The target is a bacterial protein containing an RNA polymerase sigma-70 region 4 domain. Its site is a helical surface that mixes hydrophobic, polar and charged side chains.

Target sequence: MTKEELREYRWLVKNIQEMEDELAELETQATHITSSLKEDVVDYTSCKDKMSGQVARIIELQDTINEQLARMYALQKSIREKIANMPEREKRLLTLKYIEGMTWEEVAVGMDYSWQHIHRLHSRALRLINKKMR

Starting minibinder, 74 residues: SDDEILEKLKSLAKRIAKDPDSVSAQDIQMLRNLIIRFKSRALSGDPKARQIYRLAKSLLAIIAHFFKKKAAAQ

This is the structural model for those sequences.
């Protein structure tokens, strides 16, 4: 259960980042001031339809992002509470990997541990977090 | 409250998207005022202020683009 919660947090962070990227692109399109000299035959009615679609998508993304941000922060708080009393090394490993989103290589370098040590430490950390569930 | 302001802004955005020719000087002034009012809090990371600020900026830009295209078509 708790490993699945850690994975869900990572997925949620990635999903929010992807939605923010789409929103930023839509906002850039809305503020686009560079005109192309290439021929664009855009009739007035088509422009109104594009505007309606742009506004609807921006509102939808903003609402979804804010909803998912609230969920993300709640899940991060839950994870931090569950690991708060863990031994320092296990807590640091889970924080680097699952909260900060480092690759296993980055975690190993950051903690100056071999792959073997990281694997054993990770397995121990997961066992510890599962034993103290409330 | 910020929630009421956001709902008014969303309602305005939806009206303008359906009928952009209905945009008034009052609508444009409201958008400018919201941008000014919420800029500092949005940059400081307040989620609600950020949403209001970004939506108002985007809507004003979309309105400007629409009327530029309308003028070019006439």
């Amino acid at each position: 259960m708790t490993k699945e919660e850690l994975r869900e947090y990572r997925w949620l962070v990635k999903n929010i980042q992807e939605m923010e990227d789409e929103l930023a692109e839509l906002e850039t399109q809305a503020t686009h001031i560079t005109s192309s000299l290439k021929e664009d035959v855009v009739d007035y009615t088509s422009c109104k339809d594009k505007m309606s679609g742009q506004v609807a998508r921006i509102i939808e993304l903003q609402d979804t992002i804010n909803e998912q941000l609230a969920r993300m922060y709640a899940l991060q708080k839950s994870i931090r509470e569950k690991i708060a009393n863990m031994p320092e090394r296990e807590k640091r490993l889970l924080t680097l990997k699952y909260i900060e989103g480092m690759t296993w290589e980055e975690v190993a370098v950051g903690m100056d541990y071999s792959w073997q040590h990281i694997h054993r430490l990770h397995s121990r950390a997961l066992r510890l977090i599962n034993k103290k569930m409330r | 409250s910020d929630d009421e302001i956001l709902e008014k802004l969303k309602s305005l955005a939806k009206r303008i998207a359906k009928d952009p020719d209905s945009v008034s000087a009052q609508d444009i002034q409201m958008l400018r005022n919201l941008i000014i009012r919420f800029k500092s809090r949005a940059l400081s990371g307040d989620p609600k202020a950020r949403q209001i600020y970004r939506l108002a900026k985007s809507l004003l830009a979309i309105i400007a683009h629409f009327f530029k295209k309308k003028a070019a078509a006439q």

All structures and shifts in binding here are predicted rather than measured. Each round changes the template, meaning the best binder so far.

Problem 1. What follows from R to L at position 50 and A to Q at position 61?

Solution. Predicted binding is far weaker. In the template's third helix, R50 forms a salt bridge with target E20, and A61 rests against target A30 and T31. Losing the charge pair or crowding the alanine's niche could be responsible, but the variant cannot be placed reliably.

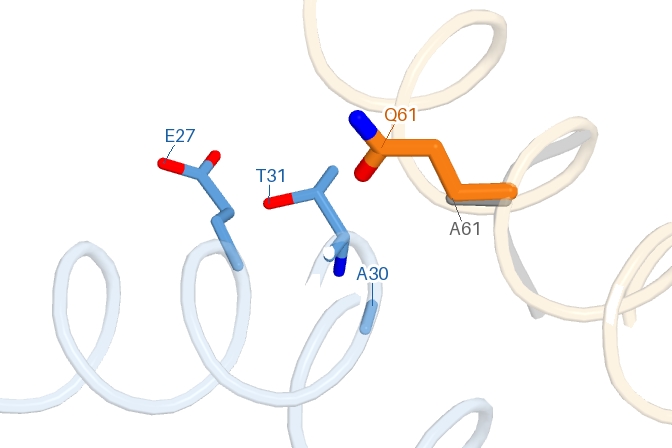
A to Q at position 61, overlaid on the earlier pose, with the old side chain gray, the new orange, and target E27, A30 and T31 blue. Dashes in these pictures mark polar contacts in a single prediction; only those that persist from model to model count as bonds in the text.

Problem 2. How does the binder fare with K to E at position 14, L to V at position 55 and S to G at position 58?

Solution. It ranks worse, and its placement is uncertain. Binder K14 and L55 both lean on target I59 in the template. Shorter side chains may loosen that packing, while glycine may destabilize the helix.

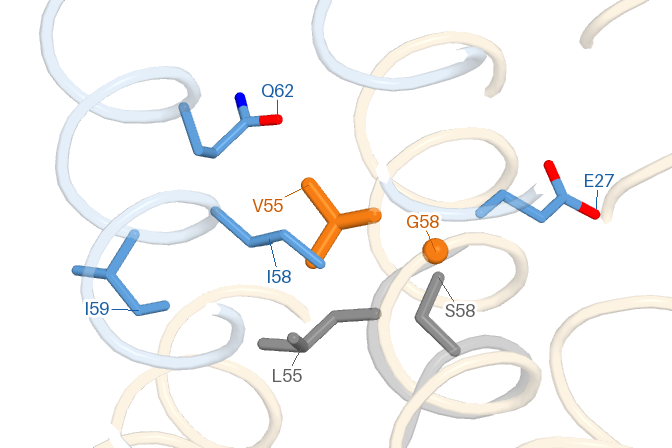
L to V at position 55 and S to G at position 58, near target E27, I58, I59 and Q62.

Problem 3. What does I to L at position 62 do?

Solution. Predicted affinity is higher, and L62 enters the template. It keeps target A30 and M51 and trades V55 for Q54. Binder Q51 gains a backbone hydrogen bond to target Q62, while binder F66 leaves target M51. Leucine's shape or greater helix preference may explain the gain.

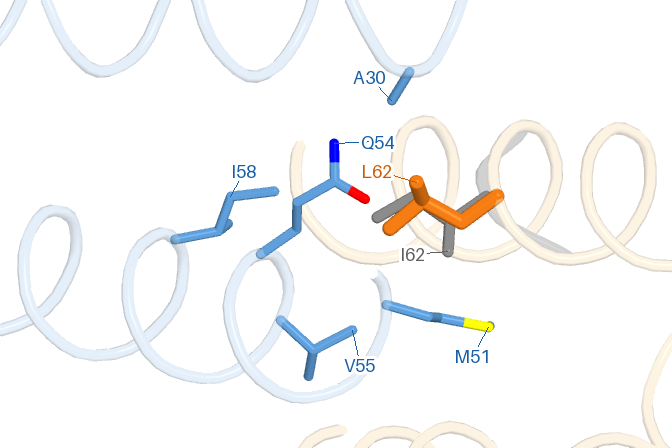
I to L at position 62, among target A30, M51, Q54 and V55.

Problem 4. What is the effect of R to V at position 50?

Solution. Predicted binding is greatly reduced. Valine cannot replace the salt bridge to target E20 and finds no lasting partner. Binder Q51 also loses its hydrogen bonds to target D63 and N66, suggesting that arginine steadies this whole region.

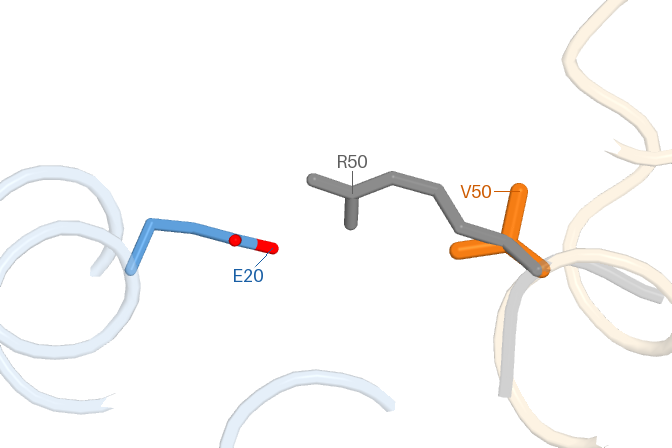
R to V at position 50, beside target E20.

Problem 5. What about R to Q at position 50, Q to M at position 51 and S to R at position 58?

Solution. The variant ranks far worse, with no dependable model of the complex. Losing R50 is already costly alone. Methionine also lacks Q51's hydrogen-bonding amide, and arginine may be too bulky at position 58.

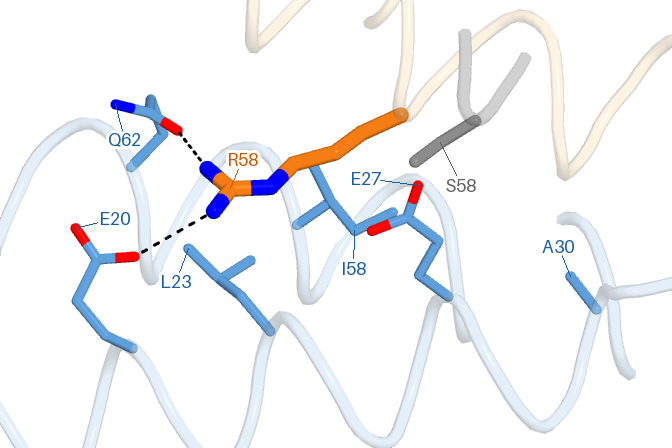
S to R at position 58, near target E27, A30, I58 and Q62.

Problem 6. How do Q to K at position 51 and K to Y at position 70 affect binding?

Solution. Predicted affinity is much lower. In the template, Q51 hydrogen-bonds to target D63 and N66, and K70 lies against target Y44. Either patch could be disrupted; without a trustworthy structure, the cause stays open.

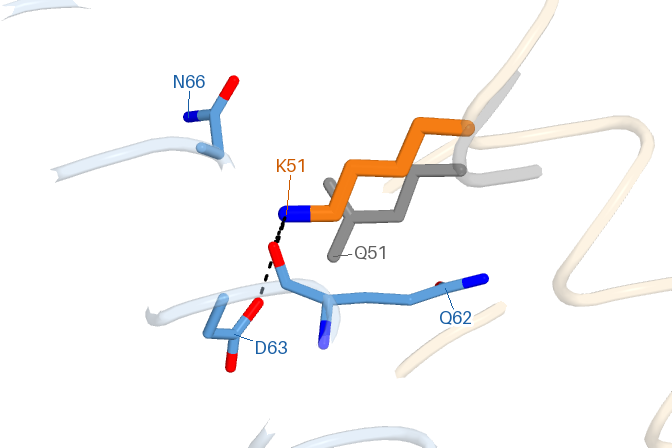
Q to K at position 51, beside target Q62, D63 and N66.

Problem 7. What comes of R to L at position 54 with S to Y at position 58?

Solution. The pair is predicted to be strongly deleterious, and no clear binding arrangement emerges. Leucine cannot make R54's salt bridges to target E20 and E27. Tyrosine may not fit where serine only grazes target E27, A30 and I58. The two effects cannot be separated here.

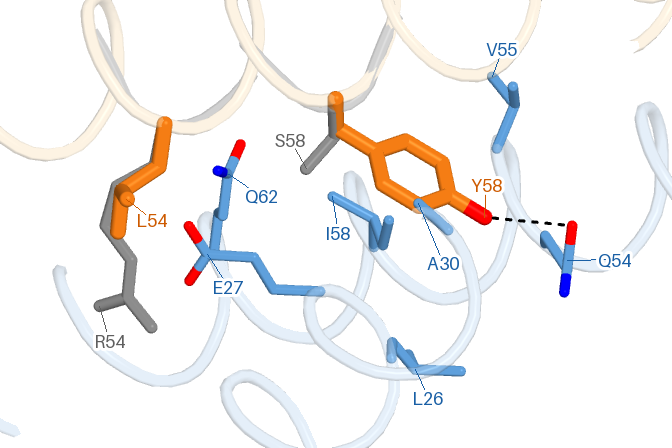
R to L at position 54 and S to Y at position 58, near target E27, A30 and I58.

Problem 8. Does A to G at position 73 matter?

Solution. Predicted binding is weaker. Alanine merely brushes target Y44, and glycine target V42, so contacts explain little. Glycine may fray the helix end.

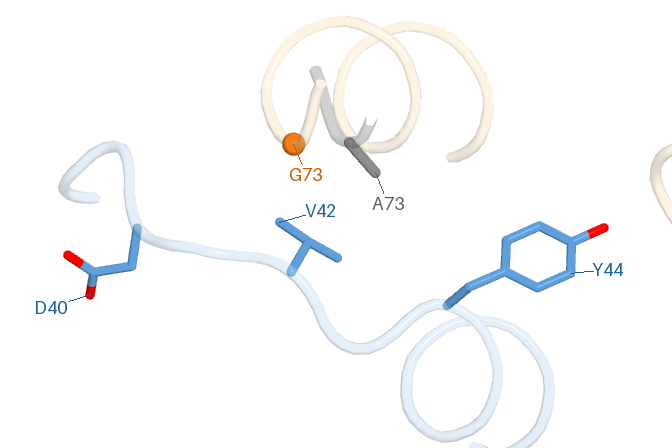
A to G at position 73, near target D40, V42 and Y44.

Problem 9. What happens with R to A at position 54?

Solution. Predicted affinity is far lower. The salt bridges to target E20 and E27 disappear, as does packing against target L23, and binder Q51 loses its backbone hydrogen bond. Alanine hardly reaches the target, so lost bulk could matter as well as lost charge.

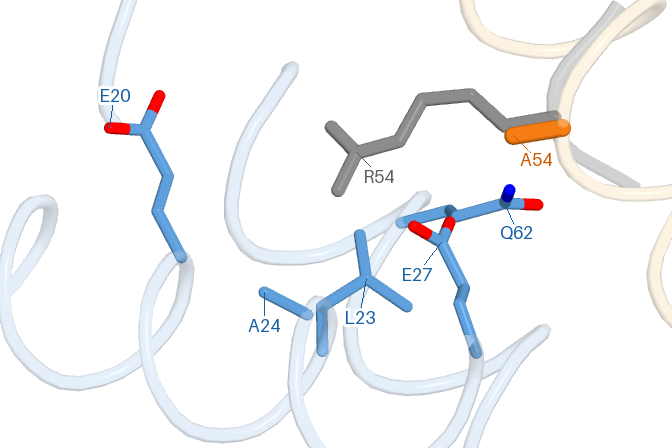
R to A at position 54, facing target E20, L23 and E27.

Problem 10. How does A to I at position 17 compare with the template?

Solution. It ranks worse. This first-helix residue moves from target S52 and V55 to V55 and A56. Some packing is gained elsewhere, but binder K10 and K14 leave target I59, and binder Q51 loses its bond to target D63. The branched side chain may nudge the binder out of position.

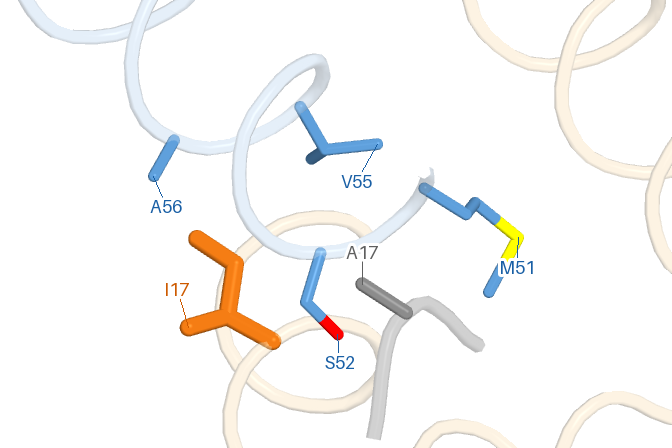
A to I at position 17, beside target S52, V55 and A56.

Problem 11. And A to E at position 17?

Solution. Predicted binding is sharply reduced, with no reliable placement. Glutamate would probably press an unpaired charge against the uncharged patch around target S52 and V55.

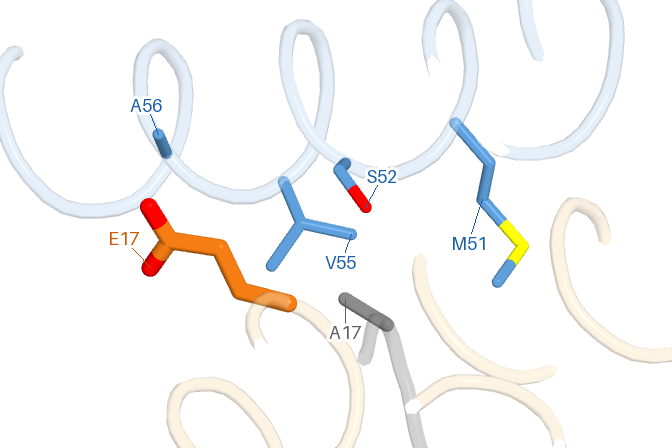
A to E at position 17, near target M51, S52, V55 and A56.

Problem 12. What results from K to I at position 14 and F to Y at position 66?

Solution. Predicted binding is essentially unchanged, and the template stays. Y66 retains packing with target Y44 and K48 and adds a hydrogen bond to Y44, while I14 has less contact with target I59 than lysine does. The effects may cancel, or both may be small.

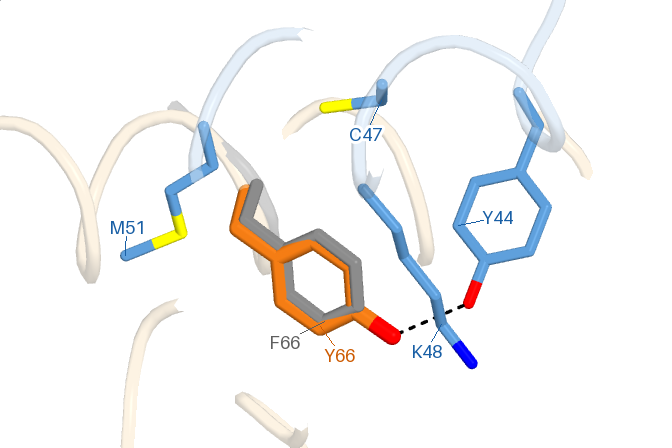
F to Y at position 66, beside target Y44, C47, K48 and M51.

Problem 13. What do H to G at position 65 and F to L at position 66 bring?

Solution. Together they are predicted to be beneficial, and both are kept. Glycine gives up most of histidine's contact with target I33, but L66 adds target C47 to Y44 and K48, and binder A17 reaches target M51. Leucine may fit this patch more closely than a ring, although neither change is tested alone.

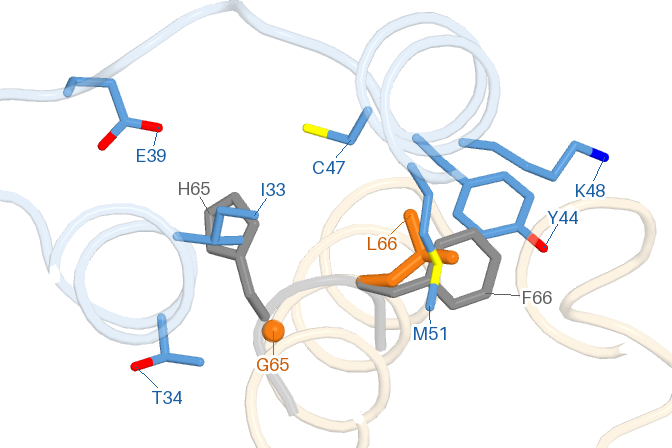
H to G at position 65 and F to L at position 66, near target I33, Y44, C47 and K48.

Problem 14. What follows from Q to L at position 51, R to L at position 54 and K to I at position 69?

Solution. Predicted binding is stronger, and all three join the template. The binder shifts as polar contacts give way to hydrophobic packing. L51 meets target I65 and N66, with a backbone hydrogen bond to target E20. L54 lies against target E20, L23 and A24. I69 touches target L37, Y44, C47 and M51, where lysine reaches only C47.

Burying more nonpolar surface plausibly repays the lost salt bridges. Since L54 also appears in round 7, that loss may reflect Y58 or the absence of these accompanying changes.

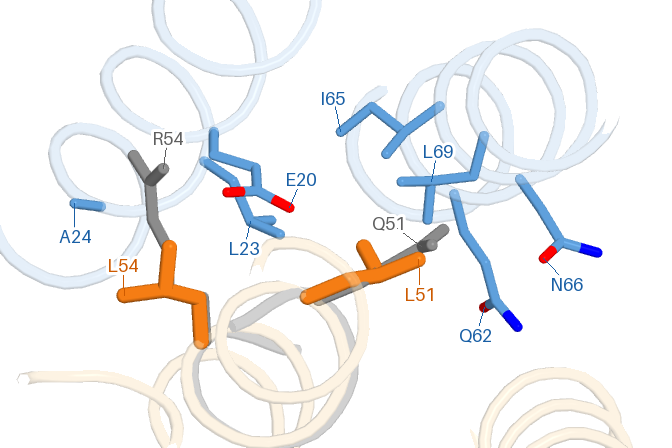
Q to L at position 51 and R to L at position 54, with the old binder overlaid on the new pose, near target E20, L23, I65 and N66.

Problem 15. What is the effect of I to A at position 69?

Solution. It is predicted to be roughly neutral, so I69 stays. Alanine keeps target Y44 and C47 but loses L37 and M51. Among other rearrangements, binder P20 and D21 regain contact with target K48, which may compensate.

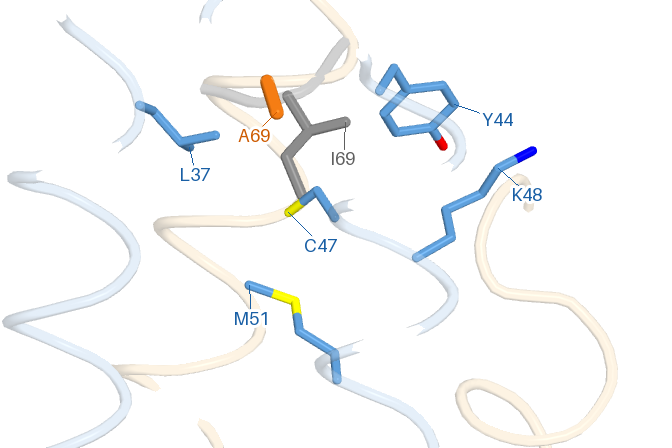
I to A at position 69, among target L37, Y44, C47 and M51.

Problem 16. How do A to H at position 17 and L to V at position 62 fare?

Solution. Predicted binding is improved, and both are adopted. H17 covers target A56 as well as V55. V62 releases target I58 but holds A30, M51, Q54 and V55, and binder D21 pairs with target K48. Isoleucine at position 17 reaches the same residues as histidine yet ranks worse in round 10, so those contacts alone do not explain the gain.

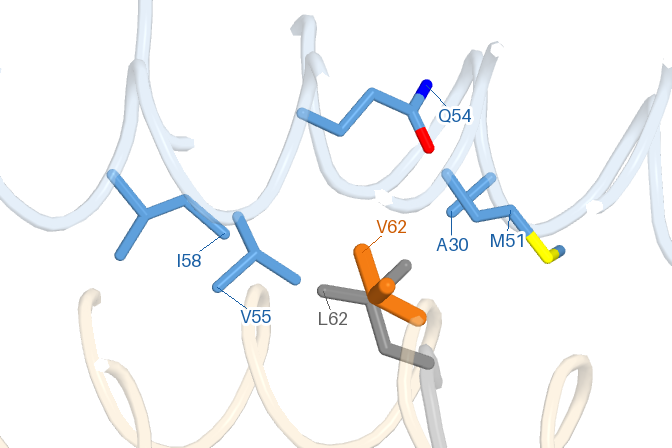
L to V at position 62, among target A30, M51, Q54, V55 and I58.

The best design comes from round 16 and ranks far better than the start, with a confidently predicted interface. It carries H17, L51, L54, V62, G65, L66 and I69.

Final sequence: SDDEILEKLKSLAKRIHKDPDSVSAQDIQMLRNLIIRFKSRALSGDPKARLIYLLAKSLLAVIAGLFKIKAAAQ

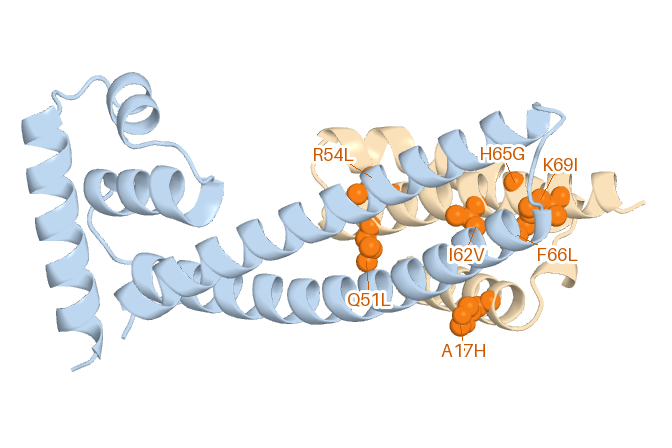
The final complex, with the target pale blue, the binder pale orange, and side chains that differ from the start as orange spheres.

The predictions favor a largely hydrophobic face on the binder's third helix. Leucines at 51 and 54, introduced together with I69, cover target I65 and L23. Aliphatic side chains at 62 and 66 flank target M51, while position 69 accepts isoleucine or alanine. On the first helix, A13 and H17 cover target I59 and V55.

Salt bridges border this packing: binder R50 with target E20, binder K10 with target D63, and binder D21 with target K48. Only R50 is tested, and every variant lacking it ranks far worse. The predictions also disfavor alanine at binder position 54, glutamate or isoleucine at 17, and glycine at 73. Keeping the small serine at 58 looks prudent, though its replacements are only tested alongside other changes.